# Substitutions in an antibody Fv against a P-II family nitrogen regulator

The target is a P-II family nitrogen regulator from Clostridia.

Target sequence: MQLVIMIIHDSDHMNSILVKMMEAGIKGGSLIDCEGALQAIGRASSDPPPVFGSLREYLNPESAAKNKLLLCAMEDEKVAVAKQIANEVTGGLSKPNTGVMFCLPLLSHEGLK

Starting Fv, numbered sequentially along each chain: VH: QVQLVQSGGGLVKPGGSLRLSCAASGFTLGDEHMSWIRQAPGKGLEWVSDISAGSGNTEYADFVKGRLTISRDNVKNSMYLHMNSLRVEDTAVYYCARGYPFFAVWGQGTLVTVSA VL: EIVMTQSPGTLSLSPGETATLSCRASQMIYNSGIAWYQQRRGQAPRLLIYGASNRFTDTPDRFRGSGSGTDFILTISRLEPEDFAVYYCQYSRISGVTFGQGTKLEIK

Structure prediction before any mutation:
Amino acid sequence: MQLVIMIIHDSDHMNSILVKMMEAGIKGGSLIDCEGALQAIGRASSDPPPVFGSLREYLNPESAAKNKLLLCAMEDEKVAVAKQIANEVTGGLSKPNTGVMFCLPLLSHEGLK
Amino acid sequence: QVQLVQSGGGLVKPGGSLRLSCAASGFTLGDEHMSWIRQAPGKGLEWVSDISAGSGNTEYADFVKGRLTISRDNVKNSMYLHMNSLRVEDTAVYYCARGYPFFAVWGQGTLVTVSA
Amino acid sequence: EIVMTQSPGTLSLSPGETATLSCRASQMIYNSGIAWYQQRRGQAPRLLIYGASNRFTDTPDRFRGSGSGTDFILTISRLEPEDFAVYYCQYSRISGVTFGQGTKLEIK
């Protein structure tokens, strides 16, 4: 059993991923609003750091607006299900400013049904 | 343990109808993504249709739309393939399978023969 | 539409040898959607590999999946008599499933 951590930059993509995961038999999960480290640095500074070309986008509130973080526990074979859904909905997690997925083994759990 | 047991099938004439059954044990069928996959004699595997967990949304391959209908009965923990207007080229072994995007559990297969 | 093309169509080998089975997609696809199945004569297919390289439960470690993009490989080392069967690759999309046409691995 694994904990999947999925961070998706586009909230419409995250909503579609959640629906498709439910349709594939993956239930539950918790959704959290989050932000990237460069966005947090830009907000914390009264004088934003000078940045080069494409990096400037990471400090722009509109382009780095609300990321969605999904926490979802699932069986090992369901992790591949979640990966395929995320890739199809987003057009590929490897694309810039799209998202990231982490998979961690669960040593134990309580409260899962 | 987890099983899919199929029934139905047999010989029918072109234009005929048939209902294939797939009964699940060891899990709740309505909580899983379920599919029908067929294999003509001596040929490869061909996806036919599926039904989503929960809501029961259905998808069909283009070659079978309008003639084959997938359904689910959660009380009997079973799914069905309703086959109408059958053609000789529909002759195949039909498998039910659990999973998405991969089929980890398969039924034993049911032969459907369509001939005059 | 994505087409999965397997090669060779038939592969004739002896027990103990190594088989290399190829699956090519008509366009770039995600590794997470690729699976390999074994079908012995008279039996239902059996999942061997999912997500391009992950062995399914009870798949022997002599079965290895690899590849990315458009080119995927199933390698079977130290062939056993029970390994002589038909092998299918498969790619799943949200809107449907495509199988390759199969590779028959037969005893020489």

All structures and binding effects here are computed rather than measured, and may be mistaken.

## VL Ile29 to Val and VL Ile94 to Leu

Q: VL Ile29 has no steady target contact, while VL Ile94 rests against target Lys20 and Glu88 and hydrogen-bonds to Glu88 through its backbone. Does changing them to Val and Leu, respectively, gain affinity?

A: Yes, predicted affinity improves, and this candidate becomes the baseline. VL Leu94 keeps the same contacts, and VL Val29 still makes none. The contacts do not explain the gain, and neither substitution can be credited alone.

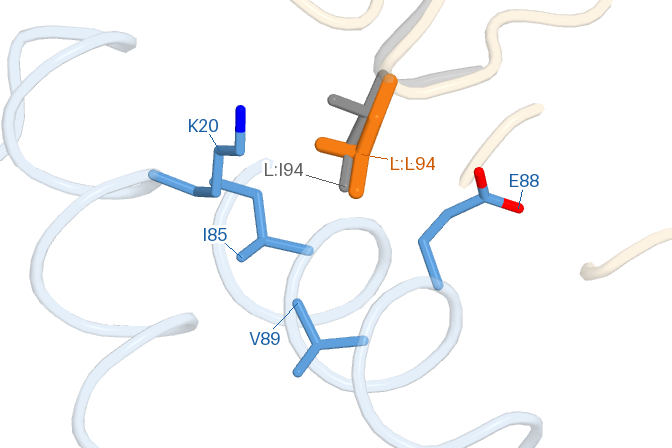
VL Ile94 to Leu beside target Lys20, Ile85, Glu88 and Val89, with the old side chain gray, the new one orange and target residues blue. Each close-up shows one of several predicted models, with close polar atoms joined by dashes; the text follows the consensus of the predictions, so the two can differ.

## VL Ser32 to Gly

Q: VL Ser32, in CDR-L1, lies against target Lys83 and Gln84 and hydrogen-bonds to Gln84 and Asn87. Is Gly likely to reinforce the interaction?

A: No, it is predicted to undermine it severely, and the complex cannot be modelled reliably. Losing the hydroxyl probably costs hydrogen bonds, and glycine may also loosen the loop.

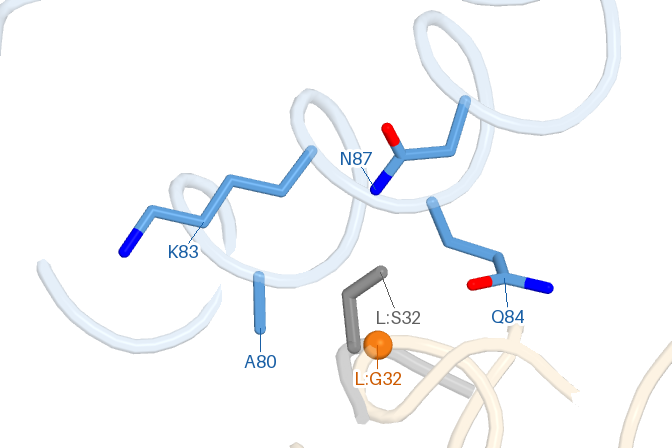
VL Ser32 to Gly, laid onto the earlier pose, near target Lys83, Gln84 and Asn87.

## VH Glu32 to Gln and VH Ser52 to Asn

Q: VH Glu32 forms a salt bridge with target Lys78, and VH Ser52 touches target Glu23. With Gln and Asn in their places, is the candidate better, worse or tied?

A: Far worse in the prediction, with no dependable binding geometry. Neutralizing the salt bridge or crowding target Glu23 could each be responsible.

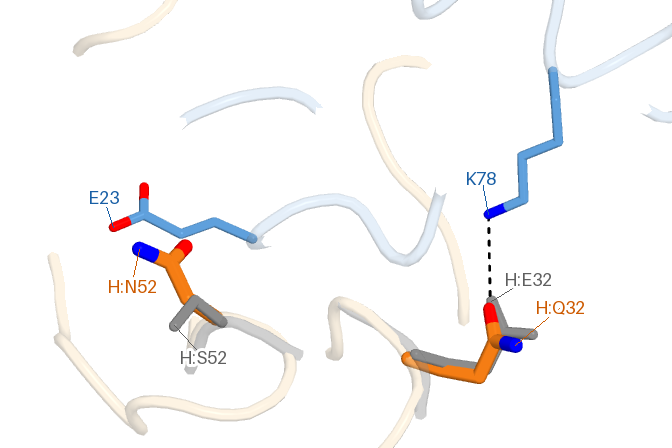
VH Ser52 to Asn and VH Glu32 to Gln, with target Glu23 and Lys78.

## VH Gly54 to Tyr

Q: VH Gly54, in CDR-H2, makes no lasting contact with the target. Does binding go down when it becomes Tyr?

A: No, predicted binding goes up, and VH Tyr54 joins the baseline. The ring lies against target Met22 and Lys27. Covering their long, largely nonpolar side chains seems to outweigh the loss of a salt bridge between VH Asp31 and target Lys27.

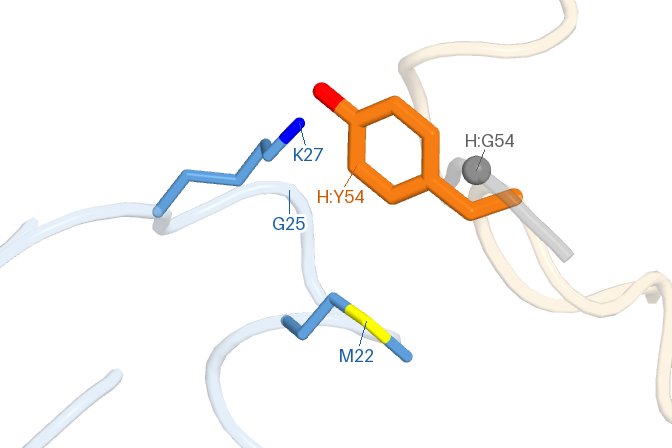
VH Gly54 to Tyr beside target Met22, Gly25 and Lys27.

## VH Tyr54 to Phe

Q: VH Tyr54 now covers target Met22 and Lys27. What is the binding verdict on Phe here?

A: Indifferent: no real change is predicted, so Tyr stays. Phe touches the same residues, suggesting that the ring matters and the hydroxyl adds little.

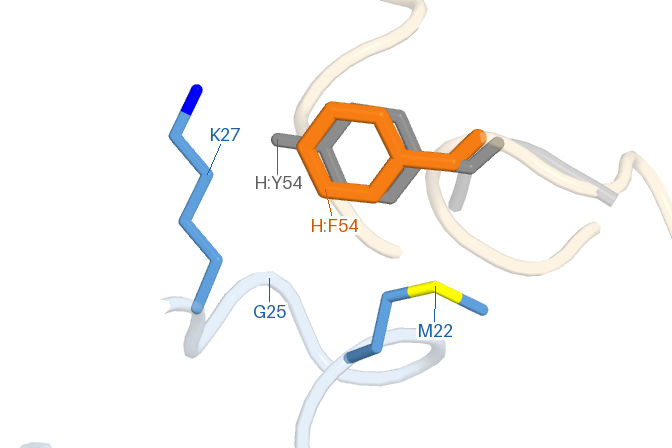
VH Tyr54 to Phe beside target Met22, Gly25 and Lys27.

## VL Gly33 to Thr and VL Arg93 to Lys

Q: The backbone of VL Gly33 hydrogen-bonds to target Gln84, and VL Arg93 leans on target Glu88. True or false: with Thr and Lys there, the candidate binds less tightly than the baseline.

A: True, it is predicted to bind far less tightly, and its placement is uncertain. There may be no room for a branched side chain near target Gln84, though the shorter Lys could also contribute.

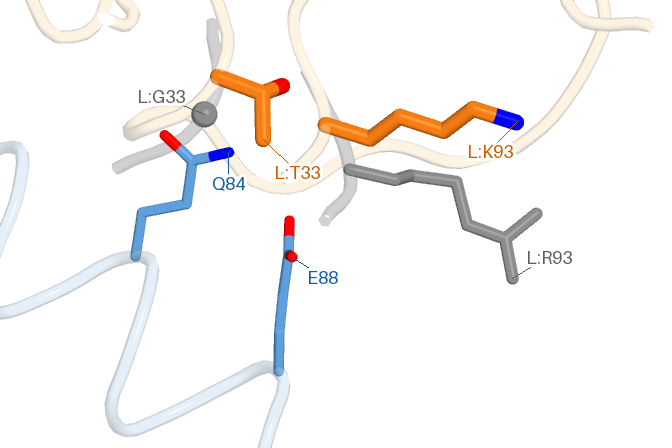
VL Gly33 to Thr and VL Arg93 to Lys, with target Gln84 and Glu88.

## VH Tyr54 to Trp and VL Tyr30 to Trp

Q: VH Tyr54 touches target Met22 and Lys27. VL Tyr30 lies across target Asn87, Glu88, Gly91 and Gly92, hydrogen-bonding to the backbone of Asn87 and both glycines. Does Trp at both positions gain affinity?

A: No, predicted affinity is about unchanged, and the baseline stands. Both indoles cover the same residues as before. VL Trp30 lacks the hydrogen bonds, while VH Asp31 regains its salt bridge to target Lys27. Both sites appear to accept a larger ring.

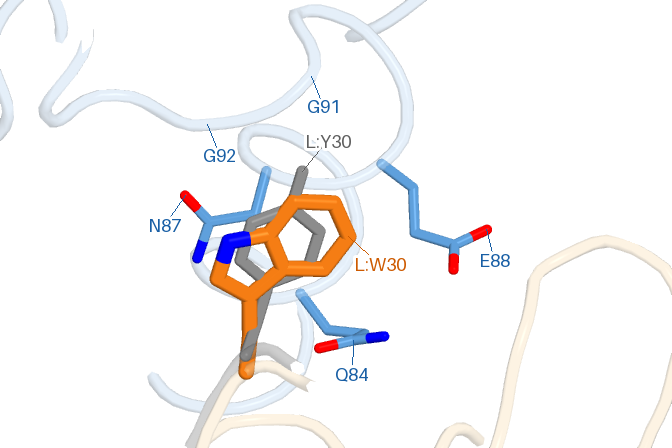
VL Tyr30 to Trp beside target Asn87, Glu88, Gly91 and Gly92.

## VH Ala53 to Tyr

Q: VH Ala53 sits against target Glu23, and their backbones share a hydrogen bond. Is Tyr likely to reinforce the interaction?

A: No, it is expected to weaken it greatly, and no trustworthy arrangement emerges. With the backbones so close, a bulky ring probably cannot fit.

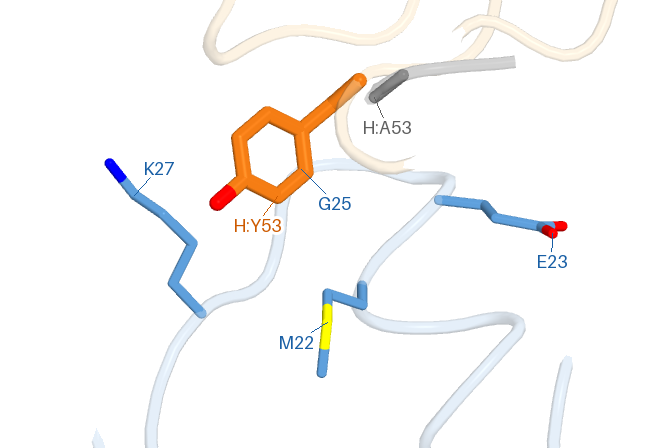
VH Ala53 to Tyr near target Met22, Glu23, Gly25 and Lys27.

## VL Gly33 to Asp and VL Leu94 to Arg

Q: VL Gly33 bonds through its backbone to target Gln84. VL Leu94 does so to target Glu88, and also touches target Lys20. Is the candidate with Asp and Arg, respectively, better, worse or tied?

A: Much worse, as computed, with no reliable structure to inspect. Asp may crowd target Gln84, and Arg would bring a positive charge near target Lys20. Either could account for the loss.

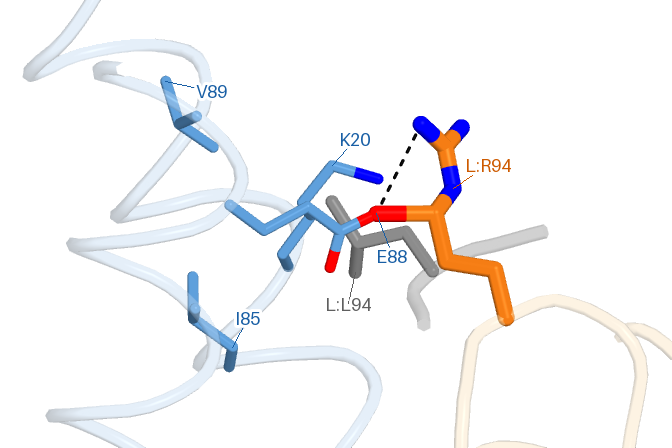
VL Leu94 to Arg near target Lys20, Ile85, Glu88 and Val89.

## VH Tyr100 to Gln and VL Tyr30 to Ser

Q: VH Tyr100, in CDR-H3, rests on target Ile85, and VL Tyr30 covers the target patch around Asn87 and Gly91. Does binding go down when they become Gln and Ser?

A: Yes, predicted binding falls steeply. VH Gln100 only grazes target Val81, VL Ser30 has no steady contact, and VL Ser32 loses its hydrogen bonds to target Gln84. Removing both rings probably strips away more packing than new contacts elsewhere replace.

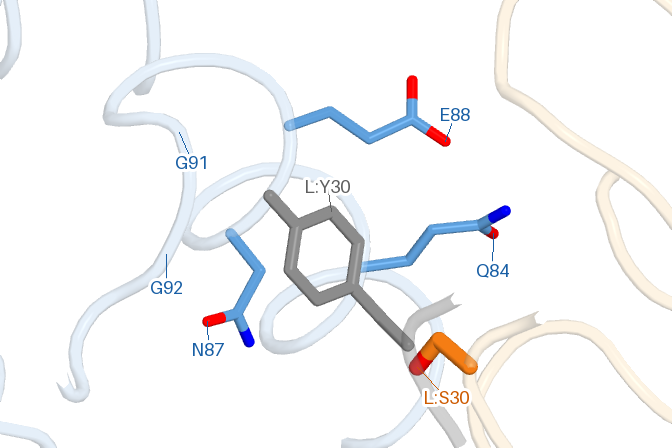
VL Tyr30 to Ser beside target Asn87, Glu88, Gly91 and Gly92.

## VH His33 to Tyr and VL Tyr30 to His

Q: VH His33 just brushes target Glu23 and Ala24, while VL Tyr30 reaches from target Asn87 to Gly92. What is the verdict on Tyr at the former and His at the latter?

A: Unfavorable: weaker binding is predicted. VH Tyr33 settles against target Ala24, but VL His30 holds only target Asn87, keeping the bond to its backbone. The smaller ring's shorter reach is a plausible cause, though it is not tested alone.

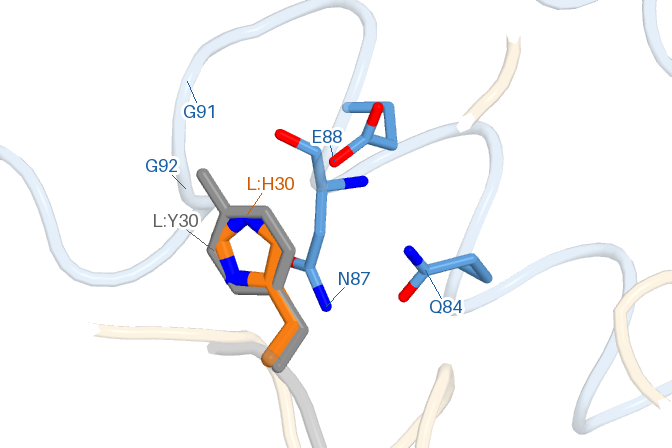
VL Tyr30 to His beside target Asn87, Glu88, Gly91 and Gly92.

## VH Ser55 to Thr and VH Pro101 to Ala

Q: VH Ser55 hydrogen-bonds to target Glu23, and VH Pro101 contacts target Val81 and Gln84. True or false: with Thr and Ala there, the candidate binds less tightly than the baseline.

A: False; it is predicted to bind more tightly, and both substitutions are carried forward. VH Thr55 keeps the hydrogen bond, while VH Ala101 scarcely reaches target Val81. VH Tyr100 now lies against that valine, and VL Arg93 forms a salt bridge with target Glu88. Removing proline may let CDR-H3 settle differently, but the two effects cannot be separated.

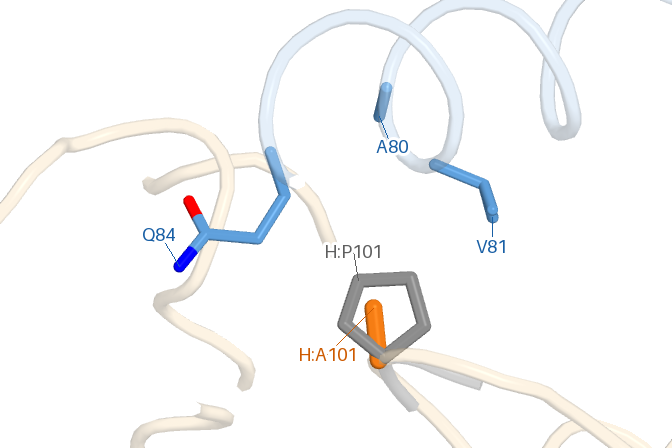
VH Pro101 to Ala near target Ala80, Val81 and Gln84.

## VH Thr55 to Ser and VL Tyr30 to Trp

Q: VH Thr55 bonds to target Glu23, and VL Tyr30 now touches target Gln84 as well as its earlier patch. Do Ser and Trp, respectively, gain affinity?

A: No, computed affinity stays level, and neither is kept. VH Ser55 makes only faint contact with target Glu23. VL Trp30 covers target Asn87, Glu88, Gly91 and Gly92 without hydrogen bonds, and VL Tyr91 and VL Arg93 lose their polar links to target Glu88. Broad aromatic coverage may matter more than these individual bonds.

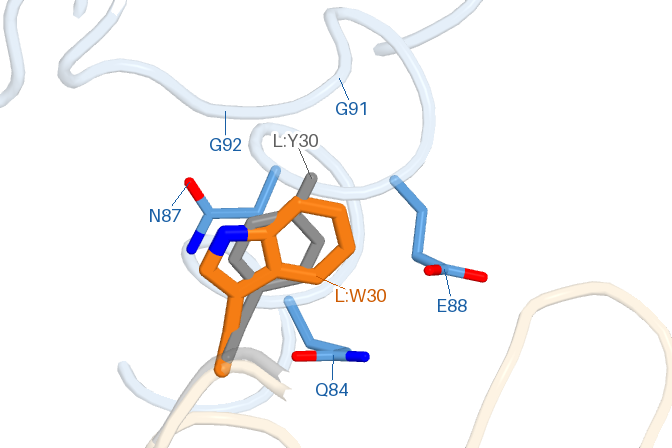
VL Tyr30 to Trp with target Gln84, Asn87, Glu88, Gly91 and Gly92.

## VH Ala53 to Val and VL Ser32 to Thr

Q: VH Ala53 pairs with the backbone of target Glu23, and VL Ser32 nestles among target Lys83, Gln84 and Asn87. Are Val and Thr likely to reinforce the interaction?

A: No, they are predicted to undermine it. VH Val53 keeps its bond and adds contact with target Gly25, but VH Tyr54 loses target Lys27, which pairs with VH Asp31 again. VL Thr32 retains most contacts but not the bond to the target Gln84 backbone. Branching may be awkward at either snug site.

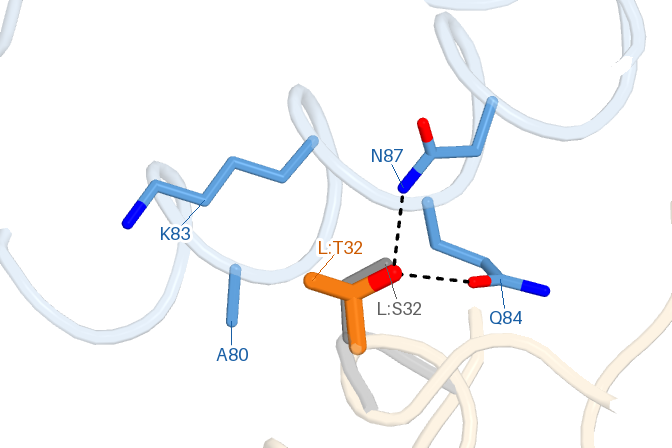
VL Ser32 to Thr near target Lys83, Gln84 and Asn87.

## VH Asp31 to Glu and VH His33 to Phe

Q: In CDR-H1, VH Asp31 skims target Gly25 and VH His33 rests on target Ala24. Is the candidate with Glu and Phe better, worse or tied?

A: A predicted tie, so the baseline is retained. VH Glu31 only brushes target Gly25 and Lys27, and VH Phe33 takes over the contact with target Ala24. Acid for acid and ring for ring apparently alter little here.

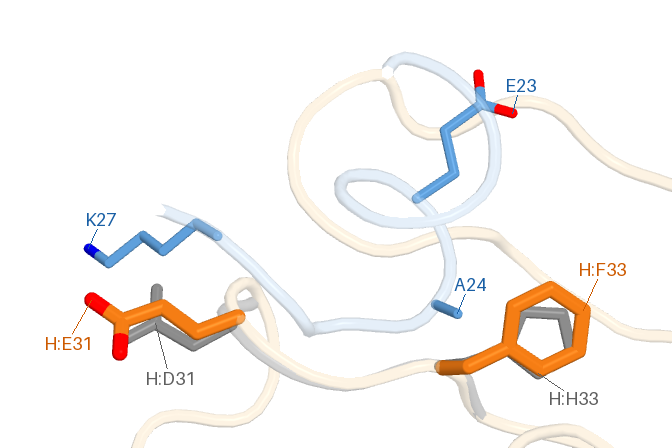
VH His33 to Phe and VH Asp31 to Glu, with target Glu23, Ala24 and Lys27.

## VL Tyr30 to Asn

Q: VL Tyr30 spans the target's helical Gln84, Asn87 and Glu88 and its loop residues Gly91 and Gly92. Does binding go down with Asn?

A: Yes, predicted binding drops sharply. VL Asn30 touches only target Asn87. VL Ser32 loses its bond to that residue, and VL Arg93 lets go of target Glu88. This lone substitution suggests that the large ring both supplies contact and steadies its neighbors.

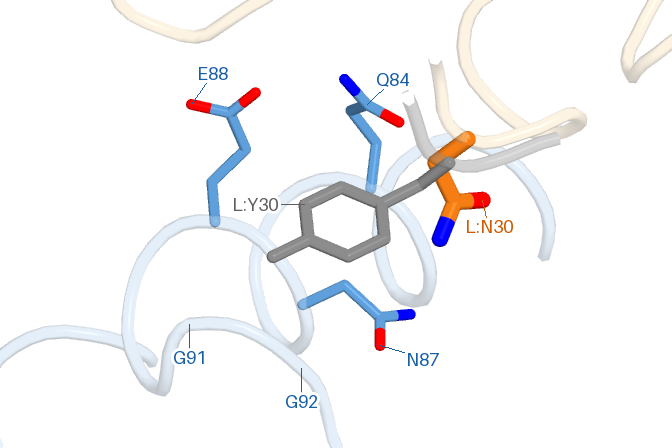
VL Tyr30 to Asn beside target Asn87, Glu88, Gly91 and Gly92.

## VH His33 to Arg

Q: VH His33 lies against target Ala24. What is the binding verdict on Arg?

A: Indifferent: modelled binding hardly changes, and His stays. Arg grazes target Glu23 and Ala24 without forming a salt bridge. CDR-H3 gains contact with target Val81 and Gln84, while VL Tyr91 loses its bond to target Glu88. The position seems tolerant.

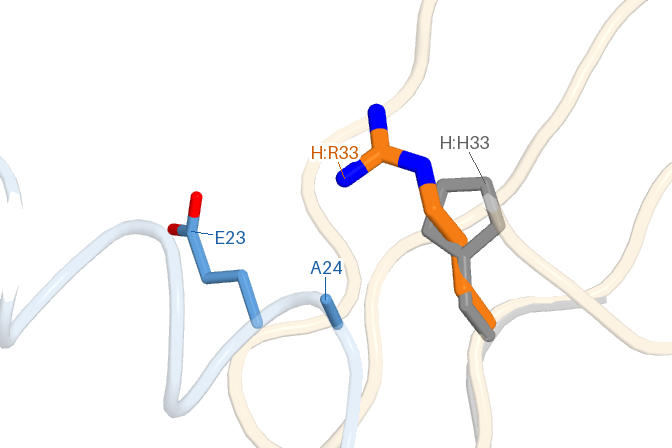
VH His33 to Arg near target Glu23 and Ala24.

## VH Glu32 to Tyr and VL Tyr30 to Gly

Q: VH Glu32 pairs with target Lys78, and VL Tyr30 bonds to the target backbone at Asn87, Gly91 and Gly92. True or false: with Tyr and Gly, respectively, the candidate binds less tightly than the baseline.

A: True, and by a large predicted margin. Neither new residue holds a steady contact. VL Ser32 and VL Gly33 also lose hydrogen bonds to target Gln84. The missing ring and the missing charge pair may both contribute.

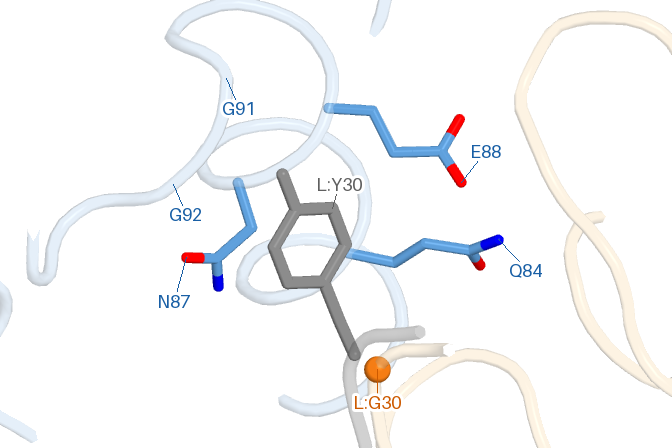
VL Tyr30 to Gly beside target Gln84, Asn87, Glu88, Gly91 and Gly92.

## The resulting design

The best design overall carries VH Gly54 to Tyr, VH Ser55 to Thr, VH Pro101 to Ala, VL Ile29 to Val and VL Ile94 to Leu. It is predicted to bind far better than the starting Fv, with moderate confidence in the modelled interface.

Final sequence: VH: QVQLVQSGGGLVKPGGSLRLSCAASGFTLGDEHMSWIRQAPGKGLEWVSDISAYTGNTEYADFVKGRLTISRDNVKNSMYLHMNSLRVEDTAVYYCARGYAFFAVWGQGTLVTVSA VL: EIVMTQSPGTLSLSPGETATLSCRASQMVYNSGIAWYQQRRGQAPRLLIYGASNRFTDTPDRFRGSGSGTDFILTISRLEPEDFAVYYCQYSRLSGVTFGQGTKLEIK

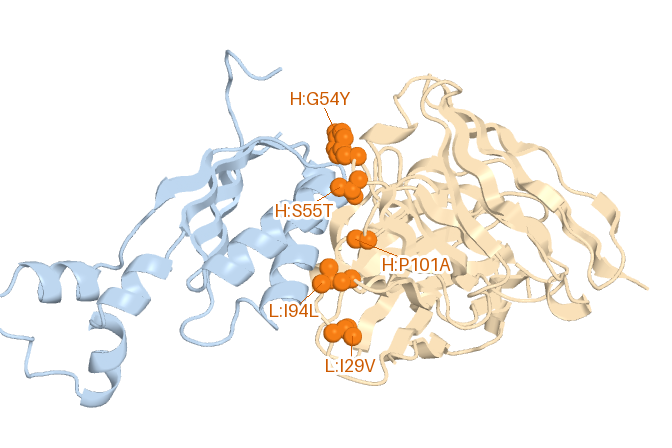
The whole final complex, with the target pale blue, the binder pale orange and side chains that differ from the start as orange spheres.

## What this target wants from a binder

On VL, the predictions favor a large aromatic at position 30, where the target's helix gives way to the Gly91 and Gly92 loop. Tyr serves, and Trp appears tolerated. They also favor small VL Ser32 and VL Gly33 for hydrogen bonding around target Gln84, with VL Arg93 and nonpolar VL Leu94 at target Glu88.

On VH, they favor an aromatic at position 54 over target Met22 and Lys27, and small residues at 52, 53 and 55 around target Glu23. The best design also keeps acidic VH Glu32 opposite target Lys78, and the rings of VH Tyr100 and VH Phe102 on the target helix around Val81.

The predictions argue most directly against shrinking VL Tyr30, removing the VL Ser32 side chain or putting a bulky ring at VH 53. Enlarging VL Gly33 and removing the charge of VH Glu32 also look risky, though that evidence comes only from paired substitutions.